Scientist: The target is a DUF922 domain-containing protein from Saccharospirillum, possibly just one domain of it. The site combines an exposed strand edge with neighboring helices, and the binder is a 68-residue miniprotein.

Target sequence: MKGMSVVLLAFMSTAVWAQVHTELDWQPYPVRLAEGETLAEALDRSSPIRQRALVYHATTDWQVQWRFWWQNSDHGCVIERVRTDVTVQIQLPELVDGTAAQQAEFSDYREALRVHEEGHQQFALEAGEAIDRALQQLPPASNCRALEVDANALGHHILERVREREFDYDRRTNHGETQGAWME

Starting binder: MKKKRVWRSILLSKEPVEDDDEDTSDSVVVTVVGSSLDPDLMLSIVNVKVNGVVTERRPLFYLEEVEE

Modelled complex:
């Protein structure tokens, strides 16, 4: 009834494109209630996530790294090997005190935040897979400097297109609110 | 008004670049970072490695929205 060990490995890497190396790092931050604070007030005060004078309760930071090796030949310069790495860091709040009712309300909000931030993670993973595949199929260039220009332009182009879709995701979900990530 | 994104270069940072040095062969490593909090931000660093040592570092890139 199961081929569990092999299937489990495929789940983490997707069976088709297991050559992209990925790492996910969860970075919780503590939220503590002061006397008389609502959960929303405690979140706003406790969050370390600030940008342009706004406070955010969660964030997804990503890094995509592609590395390629070339072979210089009579027919120009060609990609010999590609390695692509994706690192994702998600910051989410954790309520460290409060009543059982406050913990339950917080848990619902945190789960909605997680779902939203995992949406951002999926775009980063998609970009890494697309870049790795595209670079492995990069046509030869007349020289290795030209190969580098072609490879890096392609990688950046793919990231730009995926980022546009990631921006659309935030617009469609109203930064997670349609997924339940809202608090008064 | 219409907006579009264009690549912009910025002056190189003096900040060290983290790199995987499992392989000493000649290669190019490109690192791009971004955040869900700023959809217009993509910082890009290109490192050229020769014999496992970074010998060339190119300017950071980012996407910038401009008016058309």
């Amino acid at each position: 009834m199961k081929g569990m060990s092999v299937v489990l490995l495929a789940f983490m890497s997707t069976a088709v494109w297991a050559q992209v190396h990925t790492e996910l790092d969860w970075q919780p931050y503590p939220v503590r209630l002061a006397e008389g604070e609502t959960l929303a007030e405690a979140l706003d005060r406790s969050s370390p996530i600030r940008q342009r004078a706004l406070v955010y309760h969660a964030t997804t930071d990503w890094q995509v790294q592609w590395r390629f090796w070339w072979q210089n030949s009579d027919h120009g310069c060609v990609i010999e090997r590609v390695r692509t790495d994706v690192t994702v860091q998600i910051q989410l709040p954790e309520l460290v005190d409060g009543t059982a009712a406050q913990q339950a309300e917080f848990s619902d909000y945190r789960e909605a935040l997680r779902v939203h931030e995992e949406g951002h993670q999926q775009f980063a993973l998609e970009a890494g897979e697309a870049i790795d595949r595209a670079l492995q199929q990069l046509p030869p260039a007349s020289n290795c400097r030209a190969l580098e220009v072609d490879a890096n332009a392609l990688g950046h182009h793919i990231l730009e297109r995926v980022r546009e879709r990631e921006f659309d995701y935030d617009r469609r979900t109203n930064h997670g609110e349609t997924q339940g990530a809202w608090m008064e | 008004m219409k907006k579009k994104r264009v690549w912009r270069s910025i002056l190189l940072s003096k900040e060290p670049v983290e790199d995987d040095d499992e392989d000493t062969s000649d290669s190019v490593v490109v690192t791009v970072v971004g955040s869900s909090l700023d959809p217009d931000l993509m910082l890009s660093i290109v490192n050229v490695k020769v014999n496992g040592v970074v010998t060339e570092r190119r300017p950071l890139f980012y996407l910038e929205e401009v008016e058309e």

How do they meet?

Colleague: The binder's second strand and the loop after it, Val28 to Ser36, pair through backbone hydrogen bonds with target Thr60 to Phe68. Binder Trp7, Met42 and Ser44 lie against the target helix bearing His156 and Arg163. All structures and outcomes here come from computation, not measurement.

Scientist: What happens with the binder mutations R5N and D23Y together?

Colleague: Arg5 only grazes target Glu160 and Glu164, while Asp23 hydrogen-bonds to and rests on target Trp69 and forms a salt bridge with target Arg81. The pair is strongly disfavored by the calculation, and no reliable binding arrangement emerges. Both mutations remove a charge near oppositely charged target residues, which may matter, but their effects cannot be separated. The start remains the working design.

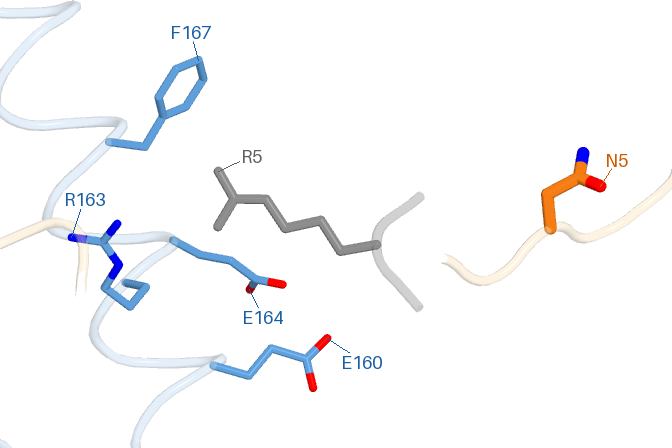
R5N overlaid on the earlier design's pose, with the old side chain gray, the new one orange, and target Glu160, Arg163, Glu164 and Phe167 blue. Throughout, dashed lines are the polar contacts of just the one model drawn; the discussion ignores those that don't recur across predictions.

Scientist: How about L37T with N51G?

Colleague: Both are in binder loops. Leu37 lies against target Tyr56 and Thr59, and Asn51 has no consistent partner. The calculation favors this design, so it becomes the working design. Thr37 keeps both contacts and adds a hydrogen bond to Thr59, while Gly51 stays clear of the target. Binder Asp40 gains a salt bridge with target Arg52, though binder Met42 loses target Trp62. A small hydroxyl-bearing residue plausibly suits this partly polar patch, but glycine could also help by easing its own loop.

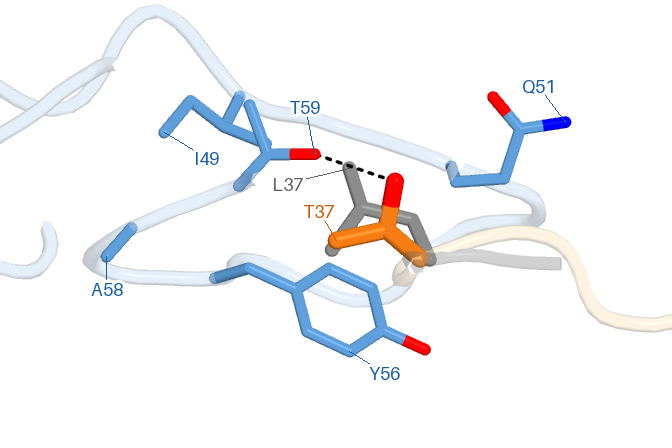
L37T beside target Gln51, Tyr56 and Thr59.

Scientist: What do S36H and L41W do?

Colleague: Binder Ser36 hydrogen-bonds to target Thr59 and the backbone of Thr60, and nestles against Thr60 and His120. Binder Leu41, in the third strand, uses its backbone to hydrogen-bond with target Arg163. This combination is heavily disfavored by the calculation, leaving no trustworthy pose. Histidine may not fit where serine's small hydroxyl sits, though the bulky tryptophan could also be responsible.

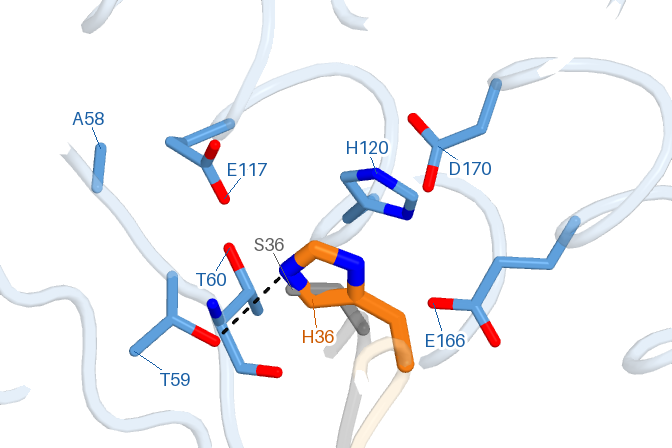
S36H among target Thr59, Thr60, Glu117 and His120.

Scientist: And T24P with V29T?

Colleague: Binder Thr24 is a loop residue without lasting target contact, and Val29, on the pairing strand, leans on target Gln65 and Arg67. These mutations are favored by the calculation and join the working design. Pro24 makes no steady contact either, and Thr29 keeps the same neighbors. The contacts therefore don't explain the gain. Threonine may offer valine's strand-friendly branching with better polarity for those neighbors, or proline may stiffen the loop.

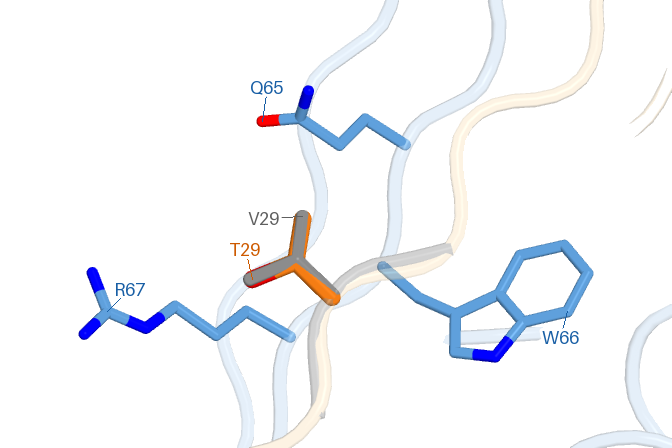
V29T next to target Gln65, Trp66 and Arg67.

Scientist: What about D26F alone?

Colleague: Binder Asp26 sits in the loop just before the pairing strand, against target Trp70. The calculation strongly disfavors phenylalanine here, and the complex has no dependable pose. An aromatic neighbor is evidently no guarantee that another ring will fit. The loop may need aspartate's small size or its charge.

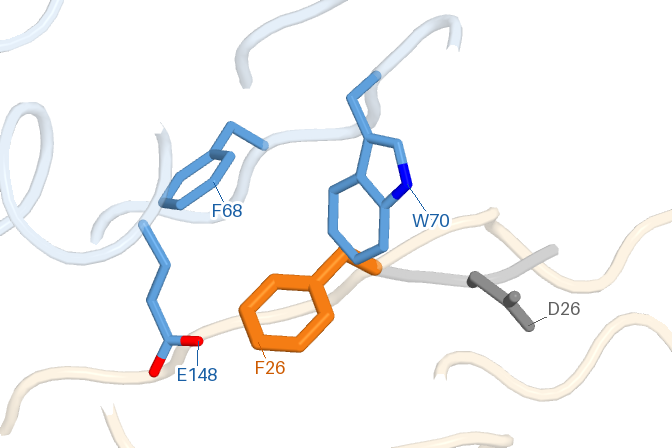
D26F overlaid on the earlier design's pose, near target Phe68, Trp70 and Glu148.

Scientist: How does V32E fare alongside F61Y?

Colleague: Binder Val32 pairs its backbone with target Val64 and fits against target Trp62, Trp66 and Leu159. Binder Phe61, in the fourth strand, touches target His156. The calculation finds little difference, so the working design stands. Glu32 retains the backbone pairing, Trp66 and Leu159, gives up Trp62, and hydrogen-bonds to His156, which Tyr61 still touches. Binder Ser44 loses its own hydrogen bond to His156, so the gains and losses may simply cancel.

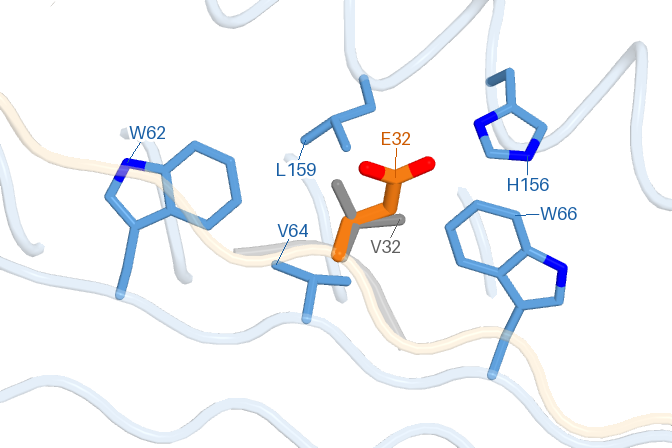
V32E among target Trp62, Val64, Trp66, His156 and Leu159.

Scientist: What follows from G34S?

Colleague: Binder Gly34 pairs its backbone with target Trp62. Serine is disfavored by the calculation. It preserves that pairing and touches Trp62 with its side chain, but binder Val32 loses its contact with that tryptophan. Binder Leu60 picks up target Asn152 and His156, suggesting a small shift. One possibility is that a hydroxyl with no hydrogen-bond partner is a poor match beside this ring.

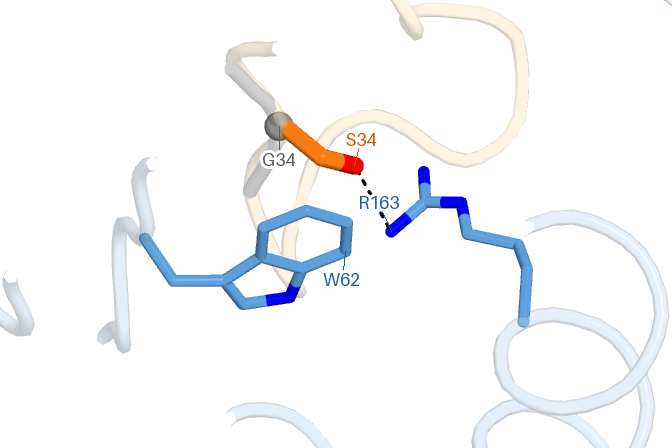
G34S beside target Trp62 and Arg163.

Scientist: And if V28G comes with S35K?

Colleague: Binder Val28 pairs its backbone with target Phe68 and lies against Phe68, Trp70 and Glu148. Binder Ser35 hydrogen-bonds to target Thr59 and Asp61. The calculation disfavors this design. Gly28 keeps only the backbone pairing, and Lys35 rests on Asp61 with neither of serine's hydrogen bonds. Binder Ser27 also lets go of target Arg67. Lost packing, a floppier strand and lost polar contacts are all plausible contributors.

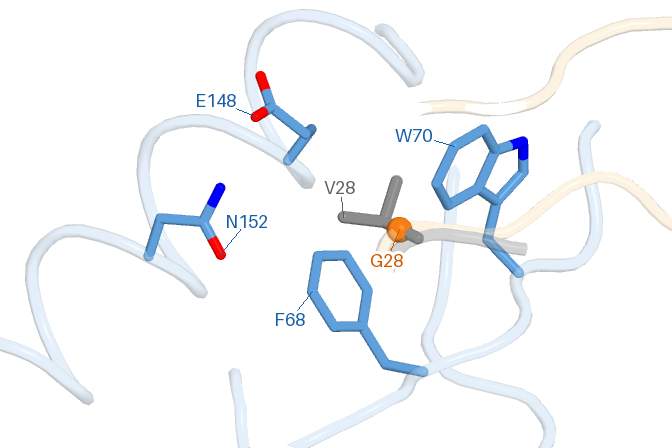
V28G near target Phe68, Trp70, Glu148 and Asn152.

Scientist: What about S36W with L41G?

Colleague: As before, binder Ser36 is held by target Thr59, Thr60 and His120, and the backbone of binder Leu41 bonds to target Arg163. The result is sharply disfavored by the calculation, with no credible pose. Both designs that enlarge Ser36 fare this way, consistent with a tight space. Both also replace Leu41, however, which the binder might need for its own fold.

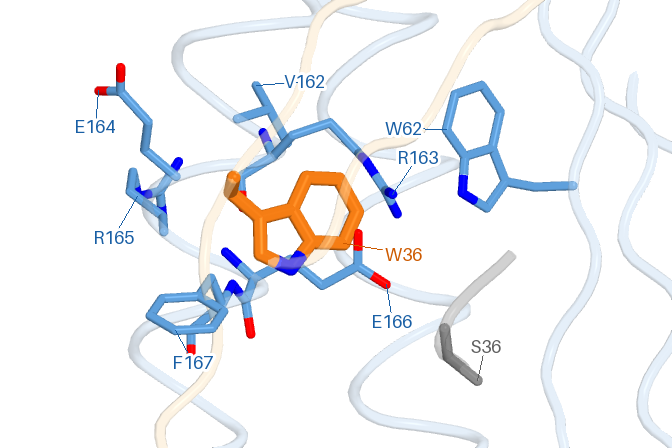
S36W overlaid on the earlier design's pose, with target Trp62, Arg163, Glu166 and Phe167.

Scientist: How do S27Q and T37F turn out?

Colleague: Binder Ser27 hydrogen-bonds to target Arg67 and touches both it and Trp69. Binder Thr37 contacts target Tyr56 and hydrogen-bonds to Thr59. The calculation strongly disfavors the pair and yields no convincing placement. Position 37 accepts leucine and threonine, so a rigid ring may be too much, but the longer glutamine could equally disturb the start of the strand.

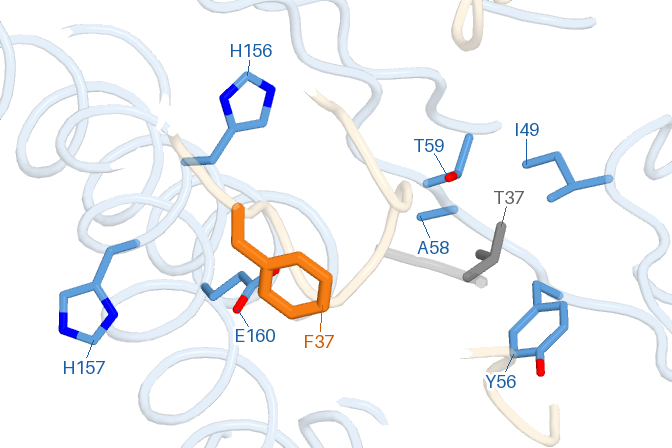
T37F overlaid on the earlier design's pose, with target Ile49, Tyr56, Ala58 and Thr59.

Scientist: What of V17Q plus S35H?

Colleague: Binder Val17, in a loop, just brushes target Gln65, while binder Ser35 bonds to target Thr59 and Asp61. This design is disfavored by the calculation. Gln17 has no regular contact. His35 hydrogen-bonds to Asp61 and, through its backbone, to target Arg163, but not to Thr59, and binder Thr37 loses its bond to Thr59 too. Lysine at 35 also misses Thr59, hinting that serine fits best, although neither replacement appears alone.

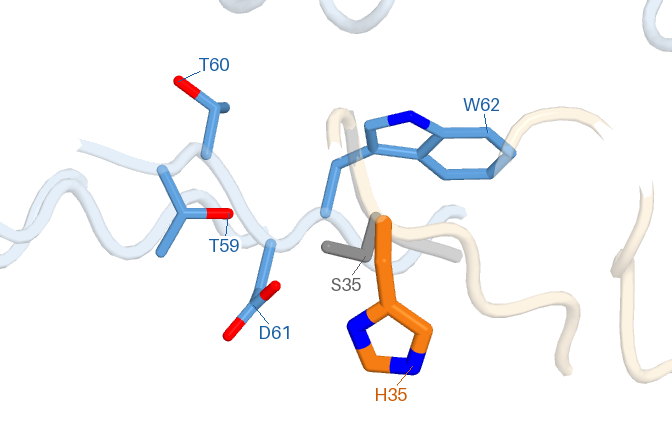
S35H beside target Thr59, Thr60, Asp61 and Trp62.

Scientist: What does V30W do on its own?

Colleague: Binder Val30, in the middle of the pairing strand, makes backbone hydrogen bonds with target Trp66 and sits against it. Tryptophan is strongly disfavored by the calculation, and no reliable complex forms. There is probably too little room for so large a ring while the backbones stay close enough to pair.

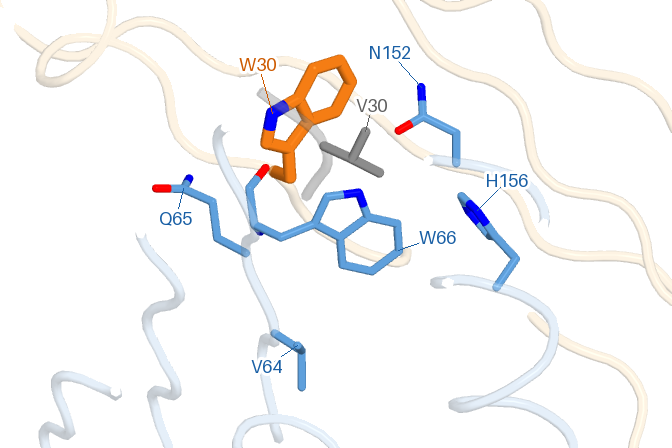
V30W overlaid on the earlier design's pose, near target Val64, Trp66, Asn152 and His156.

Scientist: And P59F?

Colleague: Binder Pro59 lies in the fourth strand, with no persistent target contact. The calculation strongly favors phenylalanine, and the working design takes it on. Phe59 has no steady target contact either. Elsewhere, binder Arg5 now touches target Phe167, though it also nears the like-charged Arg171, and binder Trp7 touches target Glu160. The hydrogen bonds from binder Thr37 to target Thr59 and from binder Pro39 to target Arg163 disappear. The benefit is probably indirect: proline lacks a backbone NH and fits strands poorly, so replacing it may improve the binder's sheet.

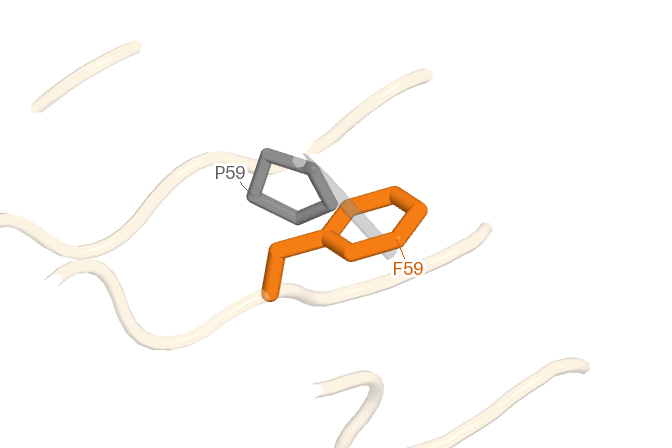
P59F with the old binder overlaid on the new pose, and no target residue close enough to draw.

Scientist: What happens with G34V and P39D?

Colleague: Binder Gly34 pairs with target Trp62, and binder Pro39, in the following loop, rests on target Phe167. The calculation is essentially indifferent, so neither is kept. Val34 maintains the pairing and touches Trp62 and target Arg163, while Asp39 still meets Phe167. Binder Val32 again loses Trp62, and binder Asp38 loses its hydrogen bond to target Gln51. So position 34 can hold a side chain. Nonpolar valine may suit it better than serine, though the accompanying mutations differ.

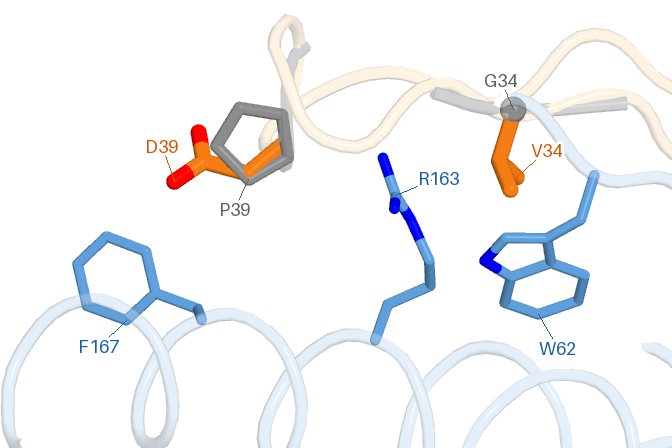
G34V and P39D near target Trp62, Arg163 and Phe167.

Scientist: How about K49R?

Colleague: Binder Lys49, in the third strand, sits near the similarly positive target Arg67. The swap is neither favored nor disfavored by the calculation, and lysine stays. Arg49 has the same neighbor, and the backbone of binder Asp23 gains a hydrogen bond to Arg67. Since the charge is unchanged, any repulsion presumably remains.

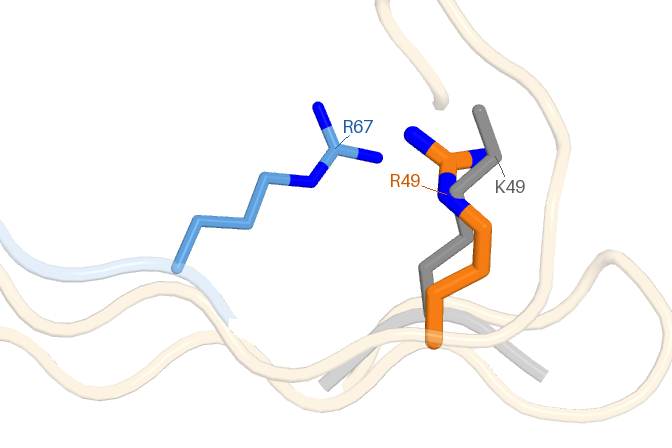
K49R near target Arg67.

Scientist: Which design is best overall?

Colleague: The one carrying T24P, V29T, L37T, N51G and P59F. The calculation strongly favors it over the start, and its predicted interface is confident.

Final binder: MKKKRVWRSILLSKEPVEDDDEDPSDSVTVTVVGSSTDPDLMLSIVNVKVGGVVTERRFLFYLEEVEE

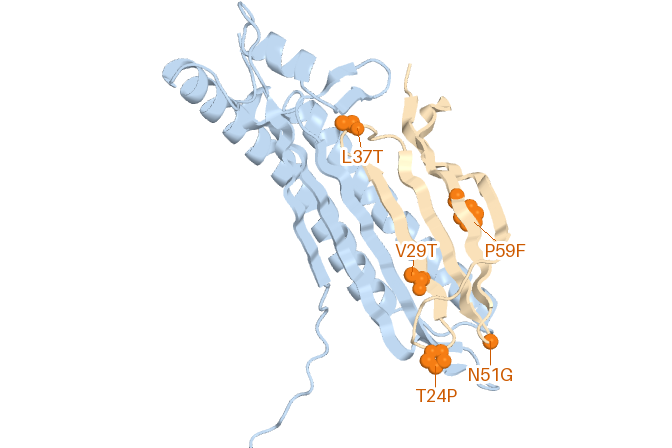
The final complex, with the target pale blue, the binder pale orange, and side chains that differ from the start as orange spheres.

Scientist: So what does this target want from a binder?

Colleague: The predictions favor a strand whose positions 28, 30, 32 and 34 pair with target Phe68, Trp66, Val64 and Trp62. Compact valines suit 28, 30 and 32, although 32 tolerates glutamate in one combination, and glycine or possibly valine suits 34. Small hydroxyl side chains fit the polar surroundings: binder Ser27, Thr29 and Thr31 by target Gln65 and Arg67, and binder Ser35, Ser36 and Thr37 around target Tyr56 to Asp61.

In the best design, binder Asp38 and Asp40 meet target Arg52, while binder Arg5, Trp7, Met42, Ser44 and Phe61 cover the target helix from His156 to Asp168. Behind that interface, the predictions prefer phenylalanine to proline at binder position 59. They argue against large rings at 26 and 30 and serine at 34. With less certainty, because those mutations come in pairs, they also argue against glycine at 28 and bulky residues at 35 to 37.